Designing a minibinder against the bacterial invasion protein IagB

This site on IagB poses a problem of mixed chemistry. Its mostly helical surface sets oily methionine, isoleucine and phenylalanine side chains beside polar groups and charges of both signs, so a partner that displaces water from one kind of group also encounters the others. The binder is a 64-residue miniprotein that faces the site with two helices.

Target sequence: MHYFFIIVIWLLSINTAWADCWLQAEKMFNIESELLYAIAQQESAMKPGAIGHNRDGSTDLGLMQINSFHMKRLKKMGISEKQLLQDPCISVIVGASILSDMMKIYGYSWEAVGAYNAGTSPKRSDIRKRYAKKIWENYRKLKGMSAEEKNKRLSIAANK

Starting binder: MKKYTKKEKKTYLIMFKLALKEIIDDIKILINDDDDDEKKKKIKKSIPKKMQLMPQYAIVIFFN

All structures and shifts in binding described here come from computer evaluation of modelled interfaces, and none is measured. Each design is made from, and compared with, the best so far, called the incumbent. Initially that is the starting binder.

What happens with K7L in the binder's first helix and Q52W in its second?

Prediction: The design ranks far lower. Binder Lys7 only grazes target Gln86, and leucine finds no steady partner. Binder Trp52 reaches target Trp10 where glutamine had no lasting contact, but binder Lys17 stops resting against target Met77. A new aromatic contact evidently does not guarantee a better interface, though neither change can be blamed alone.

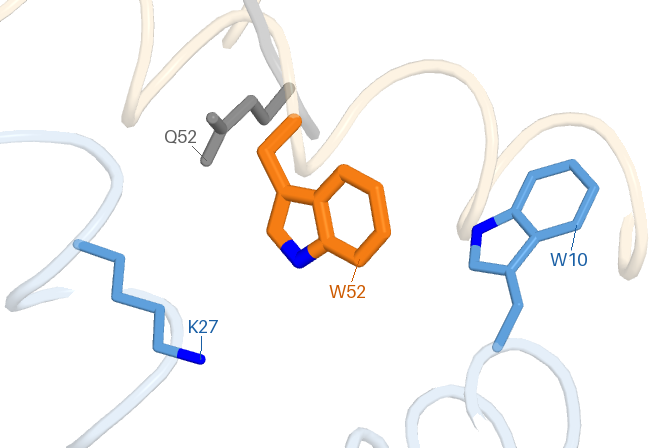
Q52W is shown with target Trp10 and Lys27, the old side chain in gray, the new in orange and target residues in blue. Dashes in these pictures mark polar contacts in a single prediction; the text follows the consensus of the predictions, so the two can differ.

How does the binder fare with E22F in its first helix?

Prediction: The change is predicted to be severely damaging. Binder Glu22 lies against target Phe29, hydrogen-bonds to target Ser100 and forms a salt bridge with target Lys104. With phenylalanine, the binder cannot be placed reliably. The ring can replace neither polar bond, which probably accounts for the loss.

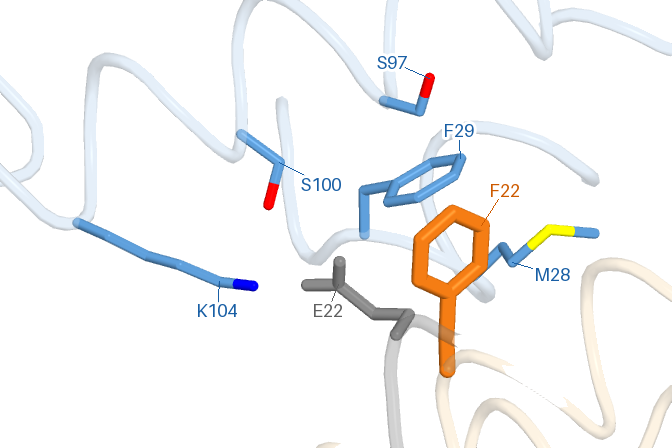
E22F appears with target Phe29, Ser100 and Lys104.

What does the charge reversal K50E do in the second helix?

Prediction: Computed binding goes down. Glutamate leans on target Met28 as lysine does, and binder Ser46 even gains a hydrogen bond to target Asn30. These contacts do not explain the decline.

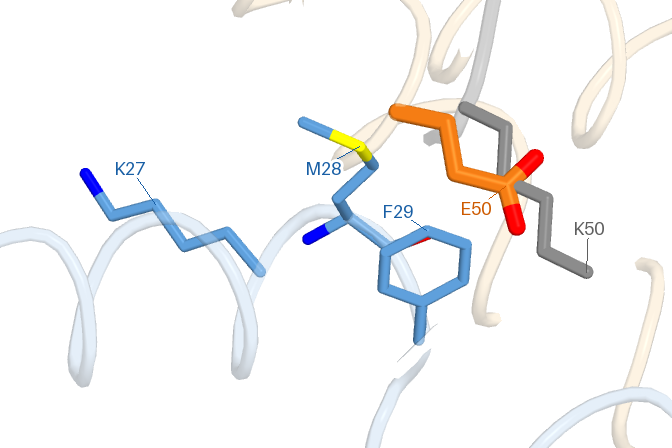
K50E is drawn beside target Lys27, Met28 and Phe29.

What follows when E22Q and D25Q turn two first-helix acids into amides?

Prediction: The pair is predicted to weaken binding greatly. Binder Gln22 still touches target Phe29 but loses the bond to target Ser100. Neither position retains its salt bridge to target Lys104, although binder Gln25 hydrogen-bonds to it. Binder Lys17 also lets go of target Met77, and binder Leu18 of target Ile93. Neutral amides seem poor substitutes for negative charge beside this lysine.

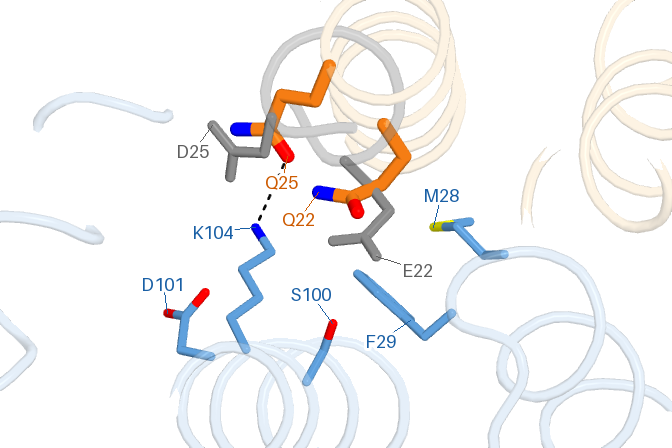
E22Q and D25Q are shown with target Phe29, Ser100, Asp101 and Lys104.

Where does K50D, with a shorter acid in the second helix, rank?

Prediction: It ranks lower than the incumbent. Contact with target Met28 persists, and binder Asp26 gains a salt bridge to target Lys104. Since both acids fare worse at binder position 50, negative charge there may be unfavorable, but the contacts reveal no cause.

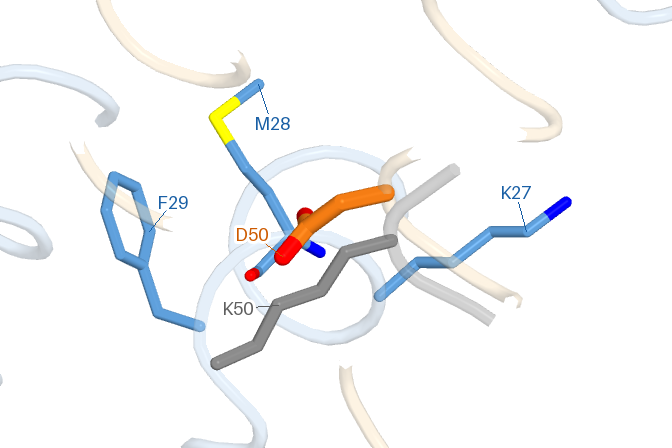
K50D appears beside target Lys27, Met28 and Phe29.

What is the effect of L53W, which enlarges a second-helix side chain?

Prediction: The change is predicted to be tolerated, ranking about level, and is not carried forward. Binder Leu53 covers target Lys27 and Met28, whereas tryptophan keeps only Lys27. Binder Ala19 also loses target Met28. In exchange, binder Asp25 and Asp26 add contacts with target Lys104, and binder Ser46 meets target Asn30. The gains and losses may simply cancel.

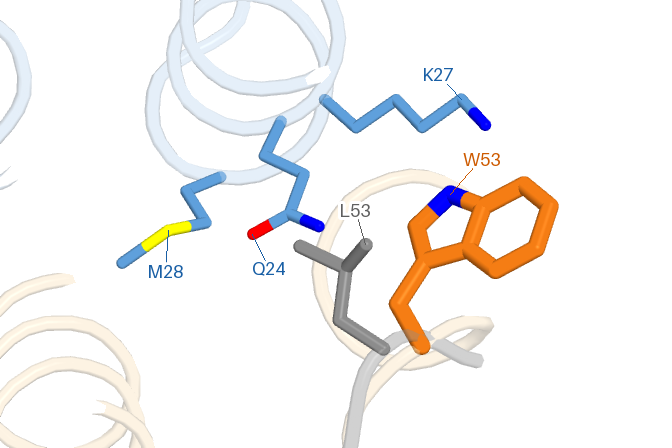
L53W is drawn with target Gln24, Lys27 and Met28.

How do K17I in the first helix and K49Y in the second perform together?

Prediction: They are predicted to weaken binding. Binder Lys17 rests against target Met77 and hydrogen-bonds to its backbone, while isoleucine, whose side chain has no donor, merely brushes it. Binder position 49 has no steady contact either way, and binder Lys21 comes near the like charge of target Lys104. The lost hydrogen bond is a plausible cause, though it is not isolated.

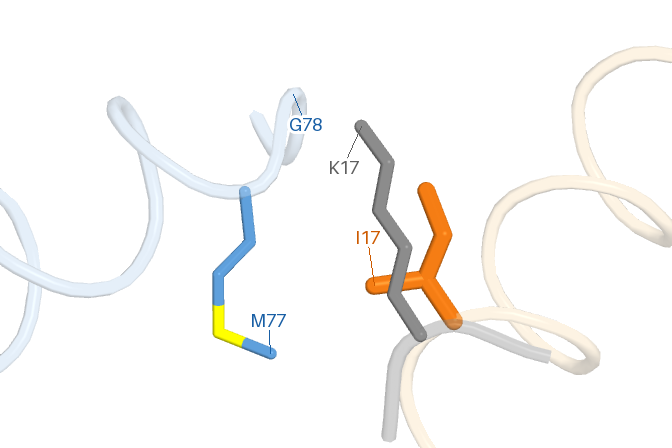
K17I is shown next to target Met77 and Gly78.

What comes of pairing A19Y with I29Q along the first helix?

Prediction: The design ranks lower. Binder Ala19 touches only target Met28, while tyrosine also reaches target Phe29 and Ile93. Binder Gln29 keeps little of isoleucine's contact with target Lys104. The binder shifts, bringing its Ile23 onto target Met28 and taking its Tyr57 away. The large ring may gain contact at the expense of the overall fit, or the loss at position 29 may matter more.

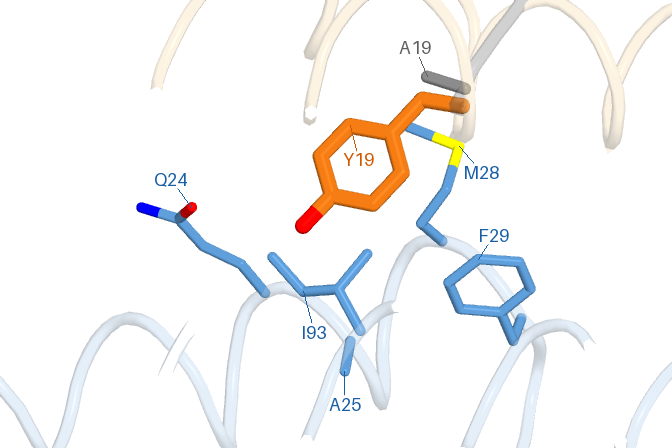
A19Y appears among target Met28, Phe29 and Ile93.

How does E22Y, a ring bearing a hydroxyl, compare with the incumbent?

Prediction: Computed binding goes down sharply. Tyrosine keeps the contact with target Phe29, reaches target Ser97 and hydrogen-bonds to target Asp101, but gives up glutamate's bonds to target Ser100 and Lys104. Binder Lys21 loses its salt bridge to target Asp101, and binder Lys17 its bond to the target Met77 backbone. Extra surface apparently cannot replace the carboxylate.

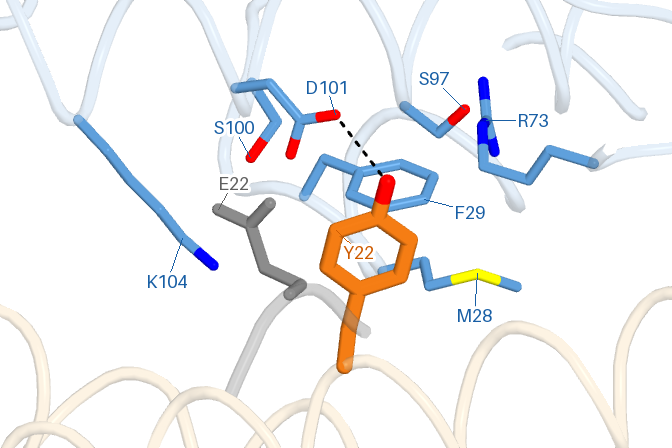
E22Y is drawn with target Phe29, Ser97, Ser100, Asp101 and Lys104.

What do Y12M and A19I, both in the first helix, bring about?

Prediction: The combination is predicted to be highly damaging. Binder Tyr12 lies against target Trp18, a contact that methionine does not sustain. Binder Ile19 touches target Met28 as alanine does, but binder Lys50 leaves that methionine. The lost aromatic pairing could be responsible, as could isoleucine's branching near the backbone, which is less comfortable in a helix.

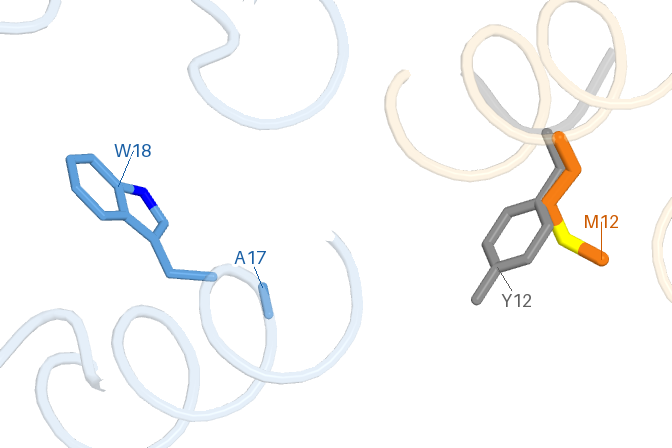
Y12M is shown with target Ala17 and Trp18.

What happens when E22D in the first helix accompanies V60I in the second?

Prediction: The design ranks higher and becomes the incumbent, carrying both changes forward. Binder Asp22 preserves glutamate's contacts with target Phe29, Ser100 and Lys104 and adds a backbone hydrogen bond to that lysine, despite sitting near the like charge of target Asp101. Binder Leu18 gains target Val94 and Ser97, although binder Thr11 loses its bond to target Asp87. Binder position 60 has no steady contact before or after, so the shorter acid is the likelier contributor, though it is not tested alone.

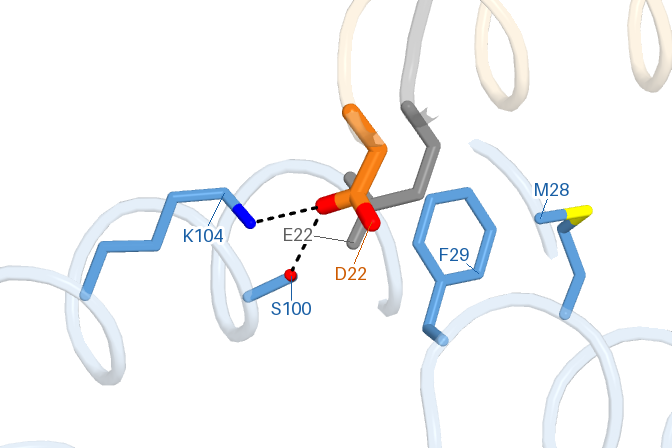
E22D appears with target Phe29, Ser100 and Lys104.

How does this incumbent respond to T11M and D22T in its first helix?

Prediction: The result ranks far lower. In the incumbent, binder Thr11 touches target Cys89, and binder Asp22 bonds to target Ser100 and Lys104. The new design has no trustworthy placement from which to read contacts. Threonine cannot form a salt bridge, which fits the other losses at position 22, but the methionine may contribute too.

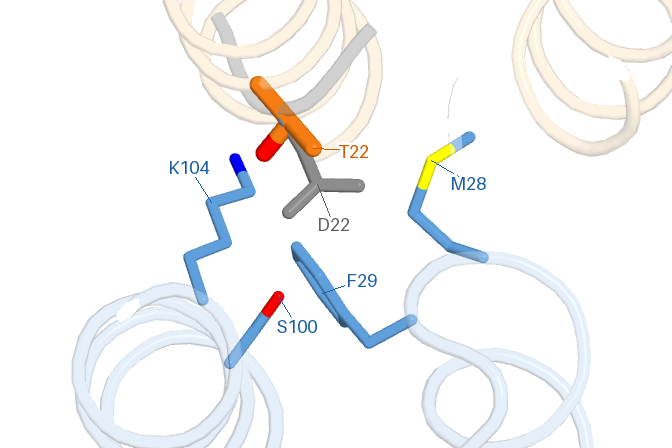
D22T is drawn beside target Phe29, Ser100 and Lys104.

What is the outcome of L18W, midway along the first helix?

Prediction: It is predicted to weaken binding drastically. Binder Leu18 nestles among target Met77, Ile93, Val94 and Ser97, and with tryptophan no dependable arrangement of the complex emerges. Both side chains are hydrophobic, so the likely problem is that the broad, rigid indole needs more room than this spot offers.

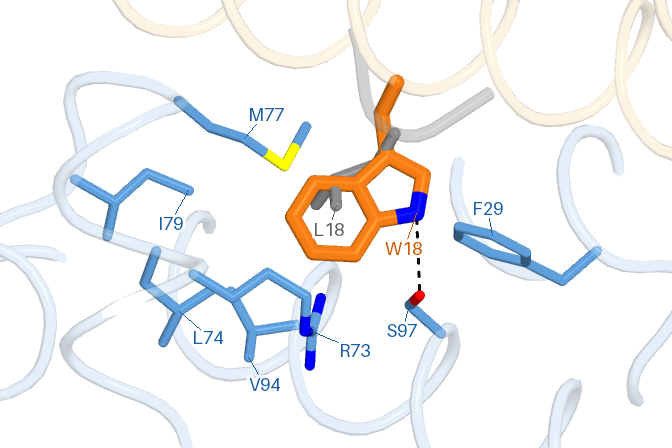
L18W is shown among target Met77, Ile79, Val94 and Ser97.

What does A19L do at the neighboring position?

Prediction: The change is predicted to be advantageous and joins the incumbent. Leucine contacts target Met28, as alanine does. Around it, binder Met15 gains target Met28, binder Thr11 gains target Ile90 and binder Lys50 gains target Phe29, while binder Leu18 loses target Ile93, Val94 and Ser97. Leucine may cover the methionine more fully without tyrosine's bulk or isoleucine's branching near the backbone, although those residues appear only alongside other changes.

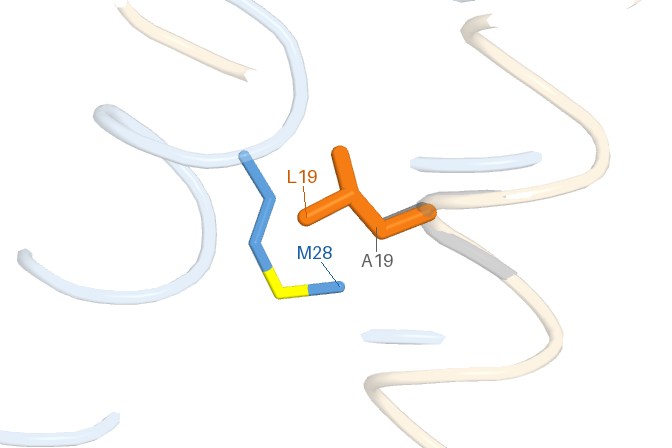
A19L appears next to target Met28.

How do I14L in the first helix and Y57S in the second affect the design?

Prediction: Computed binding goes down steeply. Binder Ile14 spans target Ile79 and Ile90, whereas leucine reaches only Ile79. Binder Tyr57 hydrogen-bonds to target Gln24 and lies against target Met28, and the small serine keeps neither contact. Both changes thin the coverage of nonpolar surface, so either could account for the decline.

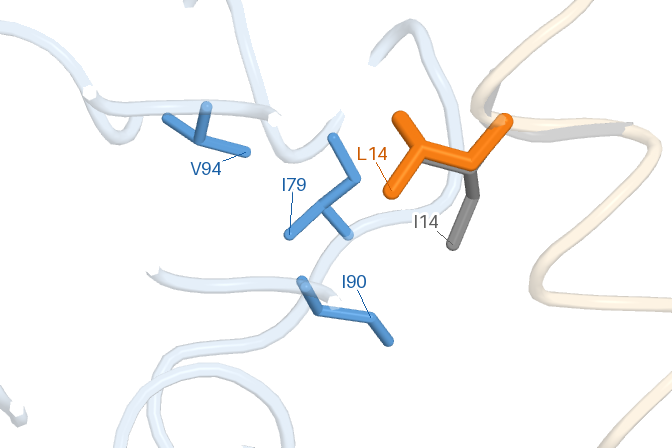
I14L is shown with target Ile79, Ile90 and Val94, the old binder laid onto the new pose.

Where do the first-helix changes L19Y and D22A leave the binder?

Prediction: It ranks far below the incumbent. Binder Leu19 rests on target Met28 and binder Asp22 engages target Phe29, Ser100 and Lys104, but after the changes the binder's position is too uncertain to assign contacts. Removal of the acid is a likely cause, perhaps compounded by the bulky tyrosine.

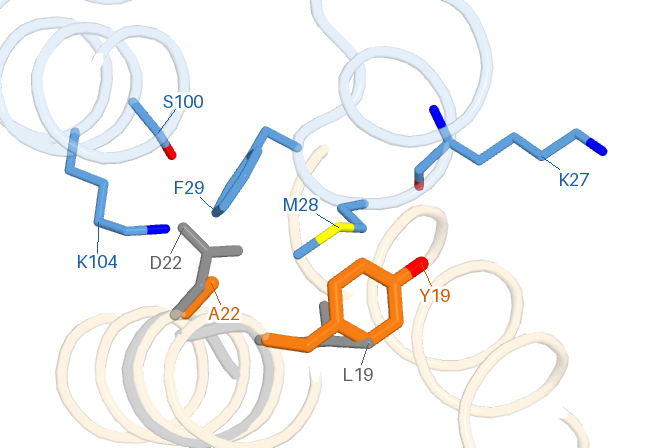
D22A and L19Y are drawn with target Met28, Phe29, Ser100 and Lys104, the variant laid onto the earlier design's pose.

What results from I14M and M15V, two nonpolar exchanges in the first helix?

Prediction: Together they are predicted to be very damaging. Binder position 14 keeps target Ile79 but loses target Ile90. Binder position 15 keeps target Met28 and Ile93 but loses target Gln24, and binder Tyr57 slips off target Met28. Both replacements for binder Ile14 forfeit the same contact, suggesting that shape matters as well as oiliness, though neither is tested alone.

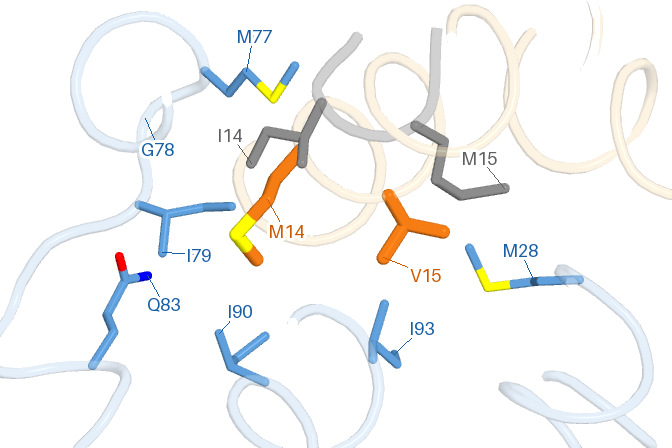
I14M and M15V appear with target Met28, Ile79, Ile90 and Ile93.

What does reversing a first-helix charge with D26K do?

Prediction: It is predicted to weaken binding greatly, so the incumbent stays. Binder Asp26 forms a salt bridge with target Lys104, and the lysine version cannot be positioned with confidence. Turning an attraction into a repulsion is the probable reason.

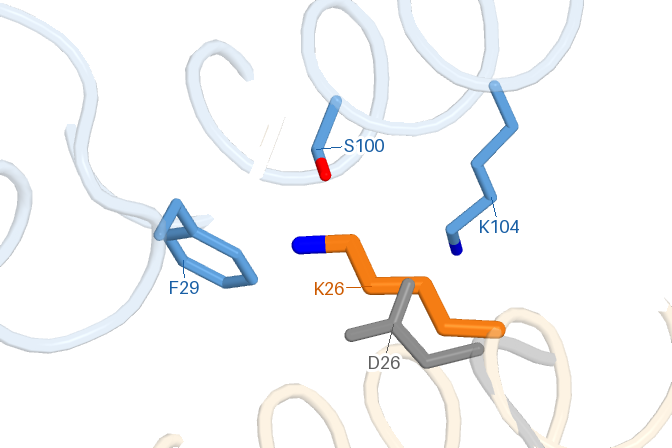
D26K is shown beside target Phe29, Ser100 and Lys104.

The best design overall carries A19L, E22D and V60I. It ranks far higher than the starting binder, and its interface is predicted with confidence.

Final binder: MKKYTKKEKKTYLIMFKLLLKDIIDDIKILINDDDDDEKKKKIKKSIPKKMQLMPQYAIIIFFN

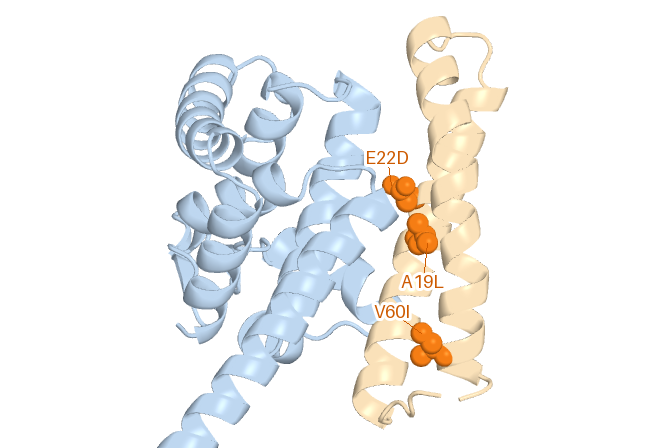
The whole final complex is shown with the target in pale blue, the binder in pale orange and side chains that differ from the start as orange spheres.

Against IagB, the predictions favor a cluster of binder acids around target Lys104. Binder position 22 is the clearest case: aspartate features in the best design, bonding to target Ser100 and Lys104, and every design without an acid there ranks far lower. Binder Asp26 adds a salt bridge, with Asp25 alongside. Nearby, the favored designs keep binder Lys21 opposite target Asp101 and binder Lys17 at the backbone of target Met77.

On the nonpolar surface, the predictions favor medium-sized side chains of the appropriate shape: binder Leu18 at target Met77 and binder Leu19 at target Met28. Paired changes suggest, less firmly, keeping binder Ile14 across target Ile79 and Ile90, along with binder Tyr12, Met15 and Tyr57. Binder position 53 tolerates tryptophan without benefit. The choices to avoid on the binder are a neutral residue at 22, lysine at 26, tryptophan at 18 and an acid at 50.